The target is a thioredoxin from the Bacteroidota/Chlorobiota group, a member of a family of small proteins that catalyse thiol-disulfide exchange. The site is a largely nonpolar surface around the active-site motif, and the binder is a 116-residue nanobody.

Target sequence: MSTDIKTKSFSEVIKGETPVLVDFYADWCAPCRMMPPILKELKQRMGDDLNIIKIDTEKNPDVAIRYQVRGIPNLILFKNGQVLWQQAGVVPAAQLESVIRQKLSEHE

Starting nanobody: QLQLVESGGGLVQAGGSMRLSCAASGSISSSLVGWHRQAPGKQRELVAAIFGGLTIRDDSVKGRFTISRDNTKNTVYLQMNSLKVEDTAVYYCARLSLQGDKVDYWGQGTQVTVSS

Folding the sequences together gives this model.
């Protein structure tokens, strides 16, 4: 999914108190195609505790460079504008929930 | 080294069904496994993939193809229904990297020919 973020800048989105998981992807990336159903399951598990957005690295190369996105899919957890966790590659929903909740508890 | 061996291809009439098998020489239960196809004169393209309990399919085969896995046999299947002439291709089983566009291992391929 390509996201047009004209109504809100990326820097504004990641500065909220609600944590944001960002999925950096590209259309050419076969494993990236596994992420939508994983993220749907993750959102069902976490509800309002987590916001999830997707960023097309081909349309947003400056953001990808800024956050050192070197492999895709690339998953970055933000809270209050800070990177709490980053990992390249497909990750199952249960594992994502576990690591996200652990990182959030470490920063409370 | 993981080996992937495809079987089940052949000649089938349009509207027919066929099941492809991909037998792995080792465990694939935690692997991202895909079926790709390459039609004459075209690039190899991902048709379907399975990772754990999740599956994806290319839009062109939605509703017609189903990927599944039998972990006790280390085998991934592609059930192809309502076959069309444009499904004619060499079908390859592959273990895909969890990131990027790289394939860790390719099978040798099996020909599927759909006649009108």
């Amino acid at each position: 999914m390509s996201t047009d973020i004209k109504t809100k800048s990326f820097s504004e989105v990641i500065k909220g108190e609600t944590p944001v998981l960002v999925d950096f992807y590209a259309d050419w990336c076969a494993p990236c195609r596994m992420m939508p159903p994983i993220l749907k399951e993750l959102k069902q598990r976490m509800g309002d505790d987590l916001n999830i957005i997707k960023i097309d690295t081909e349309k947003n190369p400056d953001v990808a460079i800024r956050y050192q996105v070197r492999g895709i899919p690339n998953l970055i957890l933000f809270k209050n504008g800070q990177v709490l966790w980053q990992q390249a590659g497909v990750v199952p929903a249960a594992q994502l929930e576990s690591v996200i909740r652990q990182k959030l508890s470490e920063h409370e | 080294q993981l080996q992937l061996v495809e079987s089940g291809g052949g000649l089938v009439q349009a509207g027919g069904s066929m099941r492809l098998s991909c037998a792995a020489s080792g465990s694939i239960s935690s692997s991202l496994v895909g079926w790709h196809r390459q039609a004459p004169g075209k690039q190899r393209e991902l048709v379907a993939a399975i990772f754990g309990g999740l599956t994806i399919r290319d839009d062109s085969v939605k509703g017609r193809f189903t990927i599944s896995r039998d972990n006790t046999k280390n085998t991934v299947y592609l059930q192809m229904n309502s076959l069309k002439v444009e499904d004619t291709a060499v079908y390859y089983c592959a273990r895909l990297s969890l990131q990027g566009d790289k394939v860790d291992y390719w099978g040798q391929g099996t020909q599927v020919t759909v006649s009108s």

Residues are numbered sequentially along each chain, not by an antibody scheme. All structures and binding outcomes described here are computed rather than measured.

In the starting complex, binder L32 in CDR1 rests against target P31 and M34. In CDR2, F51 covers target M34, V90 and P92, L54 meets target P37 and I38, and I56 lies against target R33 and M34. In CDR3, L98 and G100 form backbone hydrogen bonds with target V90 and I72, respectively, and D101 contacts target W28.

Round 1 substitutes Q to Y at position 99 in CDR3, where the glutamine lightly brushes target P31, G71, I72, P73, A88 and G89. Predicted affinity is lower than for the starting design, which remains the baseline. The variant has no reliable pose, and the ring may fit poorly among so many neighbours.

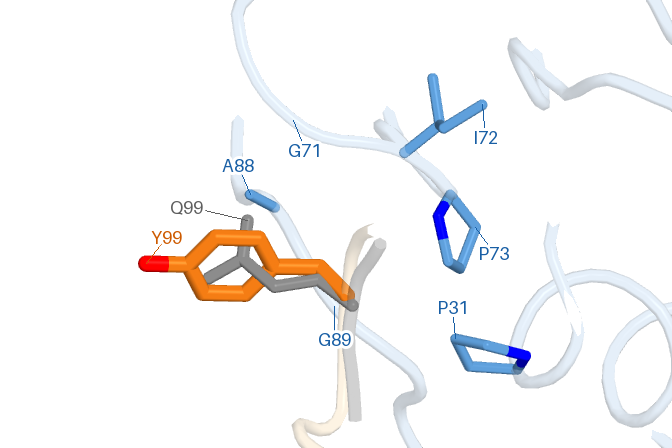
Q to Y at position 99, with the old side chain in gray, the new one in orange, and target P31, G71, I72, P73, A88 and G89 in blue. Only one of the repeated predictions is pictured each time, with dashes for its possible hydrogen bonds; only those that persist from model to model count as bonds in the text.

Round 2 changes the same loosely contacting glutamine, Q to F at position 99. This variant scores far below the baseline. Its placement is also uncertain, and the larger drop suggests that a ring with no polar group suits the spot even less.

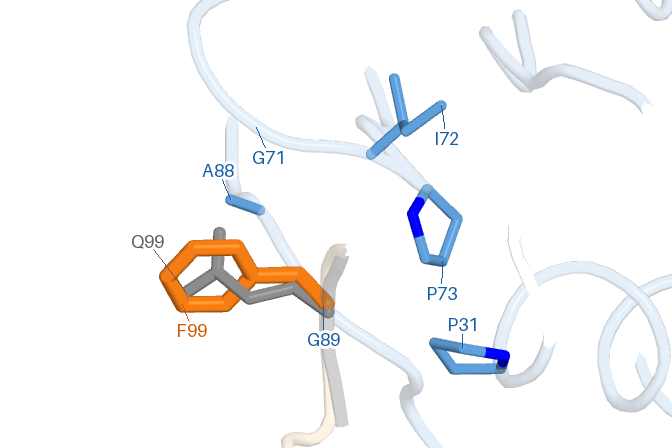
Q to F at position 99, among target P31, G71, I72, P73, A88 and G89.

In round 3, L to A at position 54 shortens the CDR2 side chain lying against target P37 and I38. Predicted affinity is higher, and the variant becomes the baseline. A54 retains only the P37 contact, while binder F51 gains target V91 and binder L98 loses its packing against target V90. The smaller residue may let CDR2 settle more favorably.

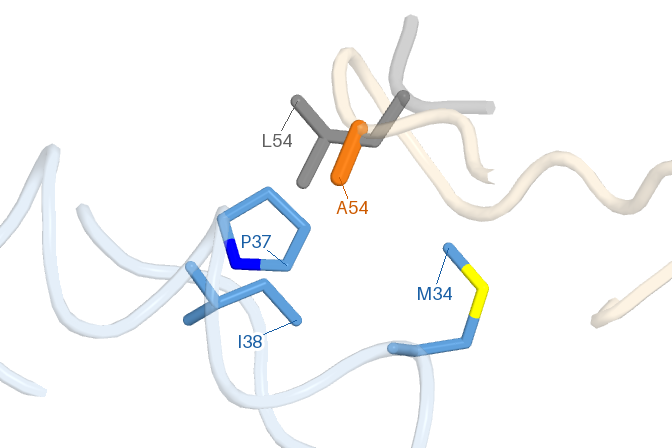
L to A at position 54, with target M34, P37 and I38.

Round 4 introduces A to P at position 49, a CDR2 residue that just reaches target M34. The design scores far below the baseline and cannot be placed with confidence. Proline removes a backbone NH and may distort the support for CDR2.

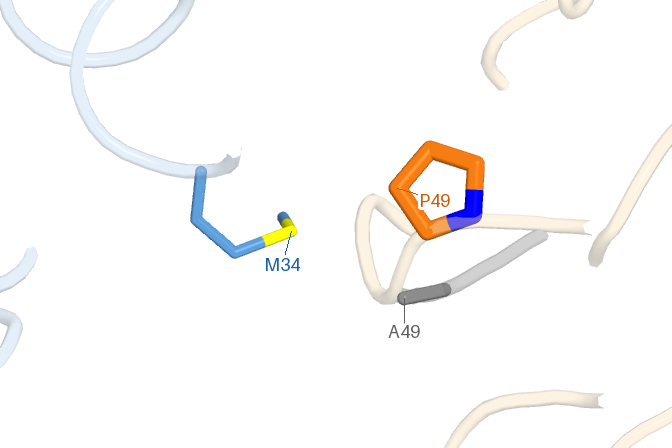
A to P at position 49, laid onto the earlier design's pose, with target M34.

Round 5 makes the substitution D to E at position 58 in CDR2, where the aspartate grazes target R33. Predicted affinity is essentially unchanged, and D58 stays. The longer glutamate forms a salt bridge with R33, whose benefit may be offset by the cost of desolvating and ordering both side chains.

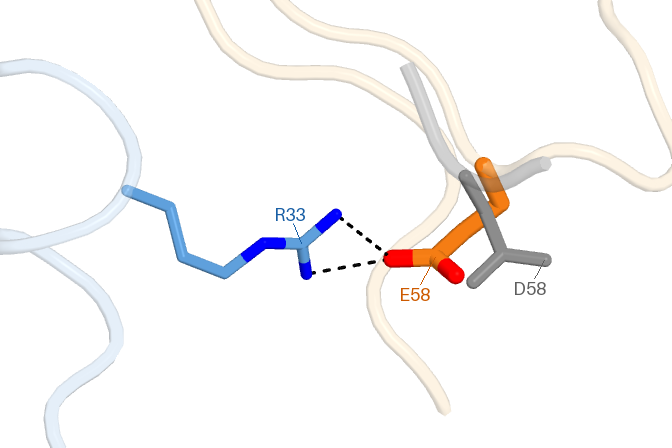
D to E at position 58, beside target R33.

Round 6 returns to the alanine bordering target M34, with A to S at position 49. Predicted affinity is far lower, and no dependable pose emerges. That one added hydroxyl costs so much suggests a closely fitted, nonpolar setting.

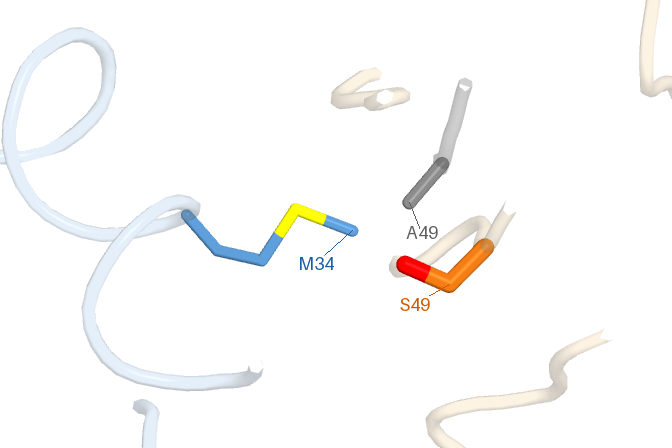
A to S at position 49, beside target M34.

In round 7, D to Y at position 58 replaces the aspartate at the edge of target R33. The result falls far below the baseline, with no well-defined binding mode. Since glutamate is tolerated, lost negative charge, added bulk or both may be responsible.

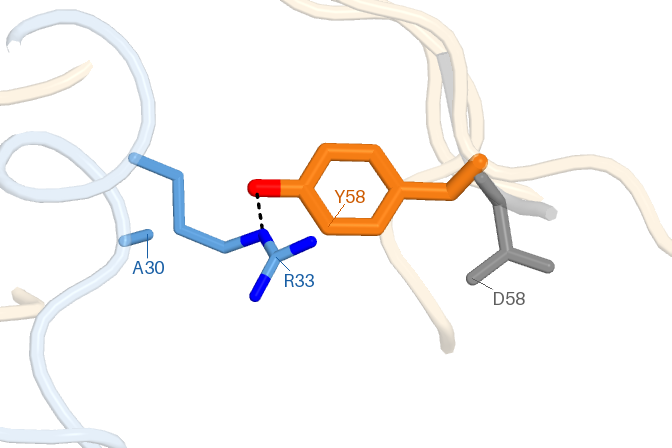
D to Y at position 58, with target A30 and R33.

Round 8 tests F to V at position 51, whose ring in the current baseline lies across target I38, V90, V91 and P92. Predicted affinity is much lower. The modelled complex is uncertain, but valine is probably too short to cover this hydrophobic patch.

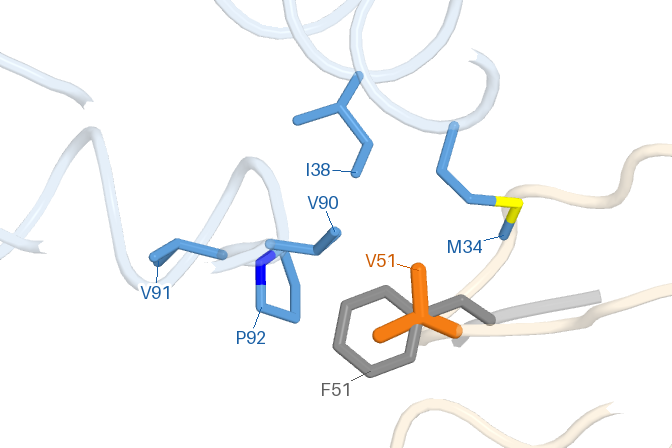
F to V at position 51, with target M34, I38, V90, V91 and P92.

Round 9 applies D to W at position 58, again altering the light contact with target R33. The variant scores far below the baseline and lacks a reliable pose. As with tyrosine, a large neutral ring seems a poor replacement for an acid near this arginine.

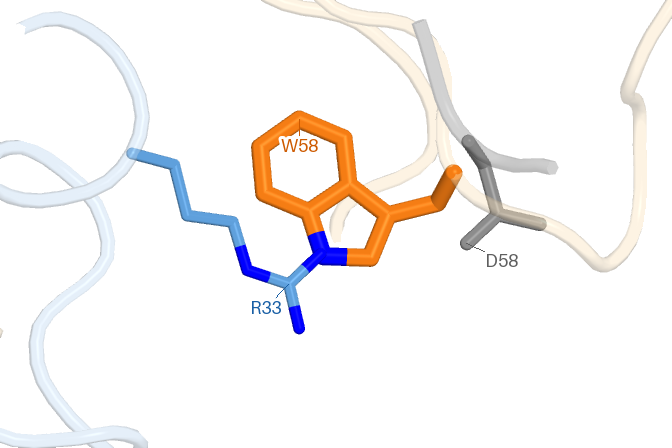
D to W at position 58, beside target R33.

Round 10 substitutes Q to T at position 99, where the glutamine skims target P31, G71 to P73, A88 and G89. Predicted affinity is lower. T99 packs against target A88 and binder L98 regains its packing on target V90, so the added contacts do not explain the decline. Glutamine's flexible, polar reach may suit this space better than either a short branch or a ring.

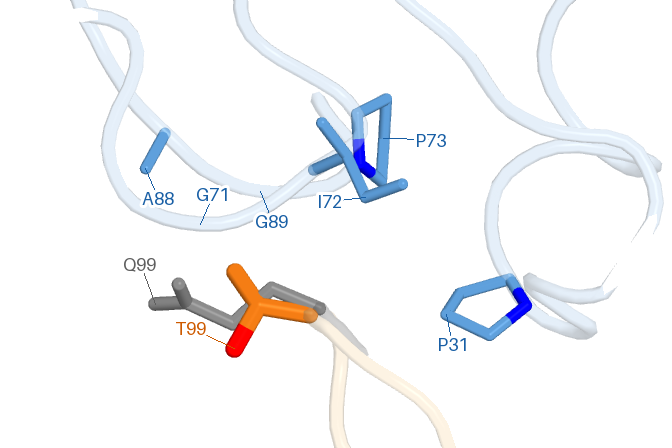
Q to T at position 99, among target P31, G71, I72, P73, A88 and G89.

In round 11, G to R at position 100 adds a side chain to the CDR3 residue whose backbone pairs with target I72. The design scores far below the baseline, and its pose is unresolved. A long, charged side chain may hinder the close approach of the two backbones.

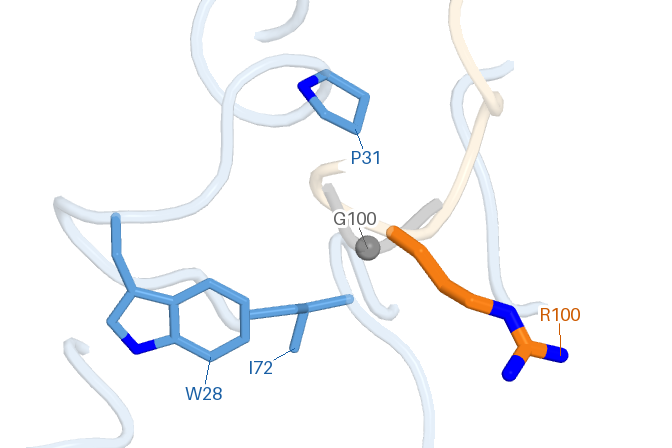
G to R at position 100, with target W28, P31 and I72.

Round 12 makes the substitution I to W at position 50, a CDR2 residue in marginal contact with target M34. Predicted affinity is far lower. No trustworthy pose shows why, although the large indole could disturb the loop that presents binder F51.

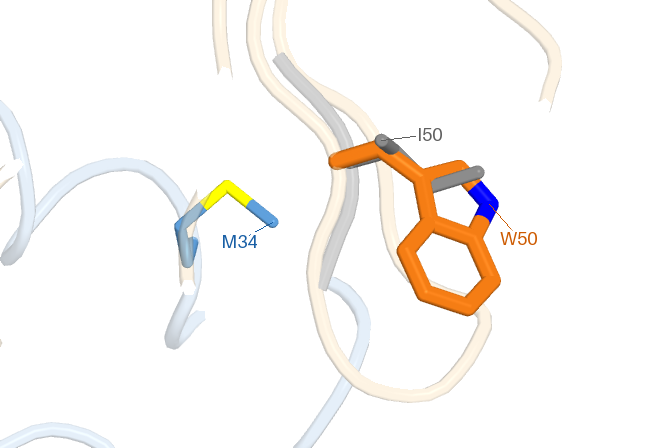
I to W at position 50, beside target M34.

Round 13 moves to CDR1 with L to M at position 32, where the leucine sits against target P31 and M34. This variant scores far below the baseline and has no settled placement. Both residues are hydrophobic, so leucine's branched shape probably matters.

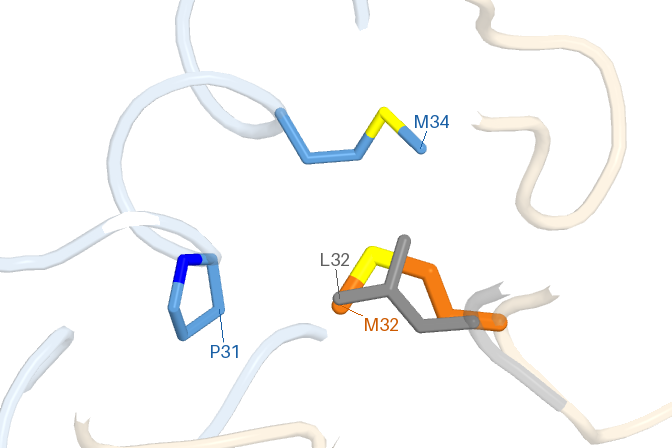
L to M at position 32, with target P31 and M34.

In round 14, D to N at position 101 neutralizes the CDR3 residue resting on target W28. The design scores about level with the baseline, and D101 is retained. N101 keeps the packing and adds a hydrogen bond to the backbone of W28, suggesting that the charge is dispensable when shape and polarity are preserved.

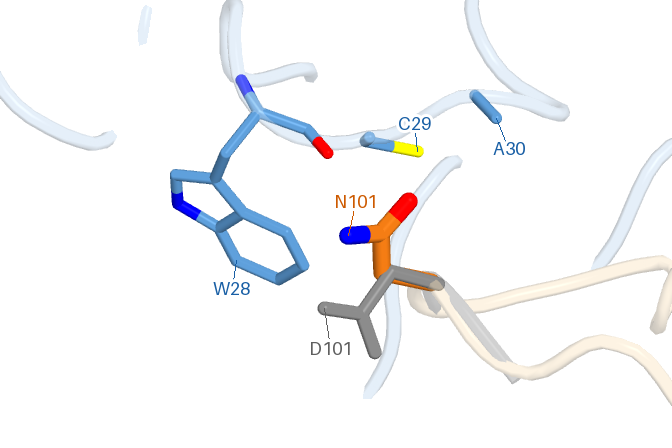
D to N at position 101, with target W28, C29 and A30.

Round 15 introduces S to R at position 97 in CDR3, where the serine makes only glancing contact with target P31. The variant scores above the baseline and replaces it. R97 still only grazes P31, but binder L98 again packs against target V90. The effect may be indirect, through the shape of CDR3, although the same packing accompanies a decline in round 10 and is not a sufficient explanation.

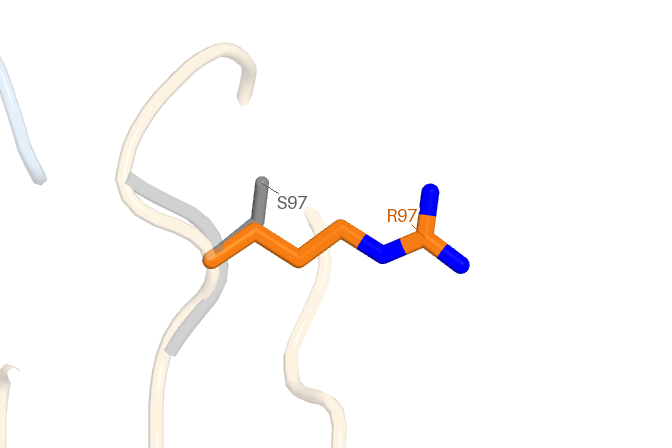
S to R at position 97, with no target residue near enough to be drawn.

Round 16 tests G to Y at position 52, a CDR2 residue with no consistent target contact. Predicted affinity is higher, and the substitution joins A54 and R97 in the baseline. Y52 lies against target P92. Aromatic rings pair well with proline, and this one probably extends the nonpolar contact made by binder F51.

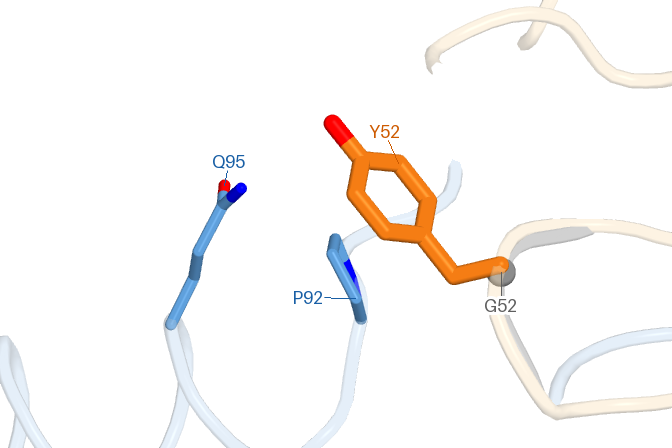
G to Y at position 52, with target P92 and Q95.

In round 17, F to E at position 51 replaces the ring covering target I38, V90, V91 and P92. The design scores far below the baseline, with no credible pose. Glutamate would give up the ring's coverage, as valine does, and also bring a charge to a nonpolar surface.

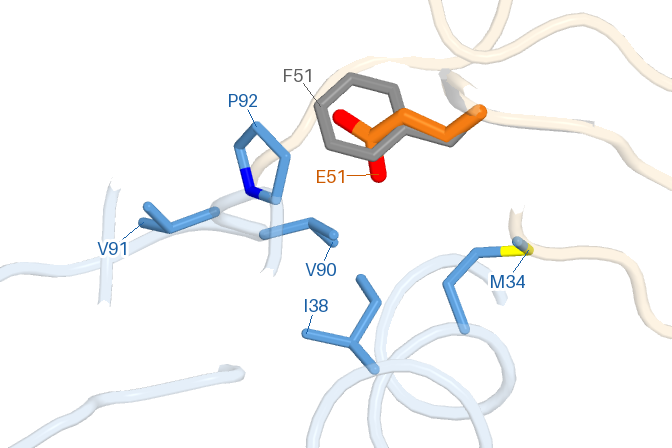
F to E at position 51, laid onto the earlier design's pose, with target M34, I38, V90, V91 and P92.

Round 18 substitutes G to Y at position 100, the glycine hydrogen-bonded to the backbone of target I72. Predicted affinity is lower. Y100 preserves that bond and adds contact with target G71. Together with the arginine result, this suggests that the loop prefers a backbone geometry most easily adopted by glycine.

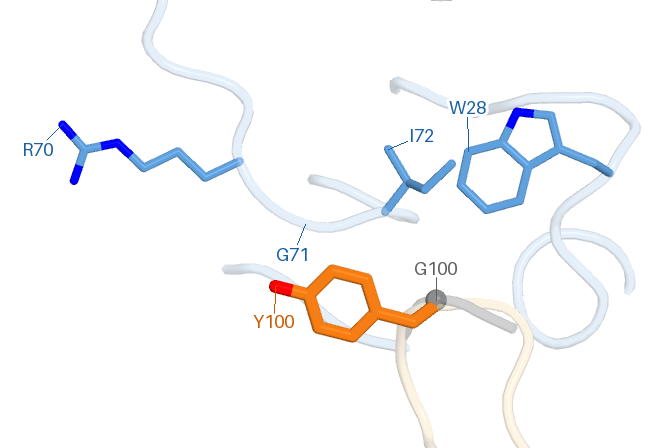
G to Y at position 100, with target W28, R70, G71 and I72.

Round 19 applies D to V at position 101, where the aspartate lies against target W28. The variant scores below the baseline. V101 still contacts W28, so the contacts give no clear cause, but the tolerance of asparagine points to a preference for a small polar group.

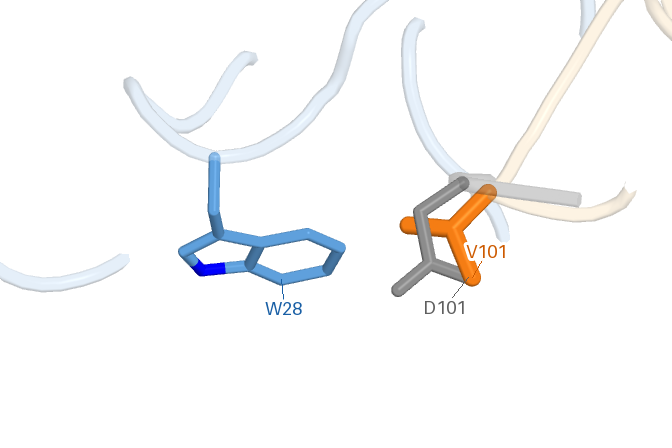
D to V at position 101, beside target W28.

The best design is the baseline set in round 16, combining L to A at position 54, S to R at position 97 and G to Y at position 52. Its predicted affinity is far higher than that of the starting nanobody, and its interface is modelled with confidence.

Final nanobody: QLQLVESGGGLVQAGGSMRLSCAASGSISSSLVGWHRQAPGKQRELVAAIFYGATIRDDSVKGRFTISRDNTKNTVYLQMNSLKVEDTAVYYCARLRLQGDKVDYWGQGTQVTVSS

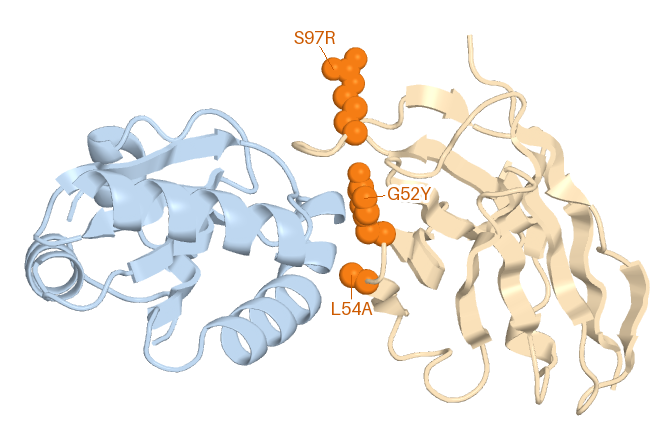
The whole final complex, with the target in pale blue, the binder in pale orange and the side chains that differ from the start as orange spheres.

Against this thioredoxin, the predictions favor closely fitted nonpolar contacts together with backbone pairing. Binder F51 supplies an aromatic ring for target I38 and V90 to P92, and binder Y52 adds a second ring at target P92. Leucine at position 32 and isoleucine at position 56 flank target M34, while a small alanine at position 54 suits target P37. In CDR3, L98 and G100 hydrogen-bond to the backbones of target V90 and I72. Around this core, the favored binder residues are alanine at 49, isoleucine at 50, an acid at 58, arginine at 97, glutamine at 99, and aspartate or asparagine at 101.

The predictions disfavor aromatic rings at binder positions 50, 58 and 99, large side chains at 100, and a smaller or charged residue at 51. They also argue against methionine at 32, serine or proline at 49, threonine at 99 and valine at 101. An extra salt bridge or hydrogen bond does not by itself raise predicted affinity here, and the fit of each side chain appears to matter more.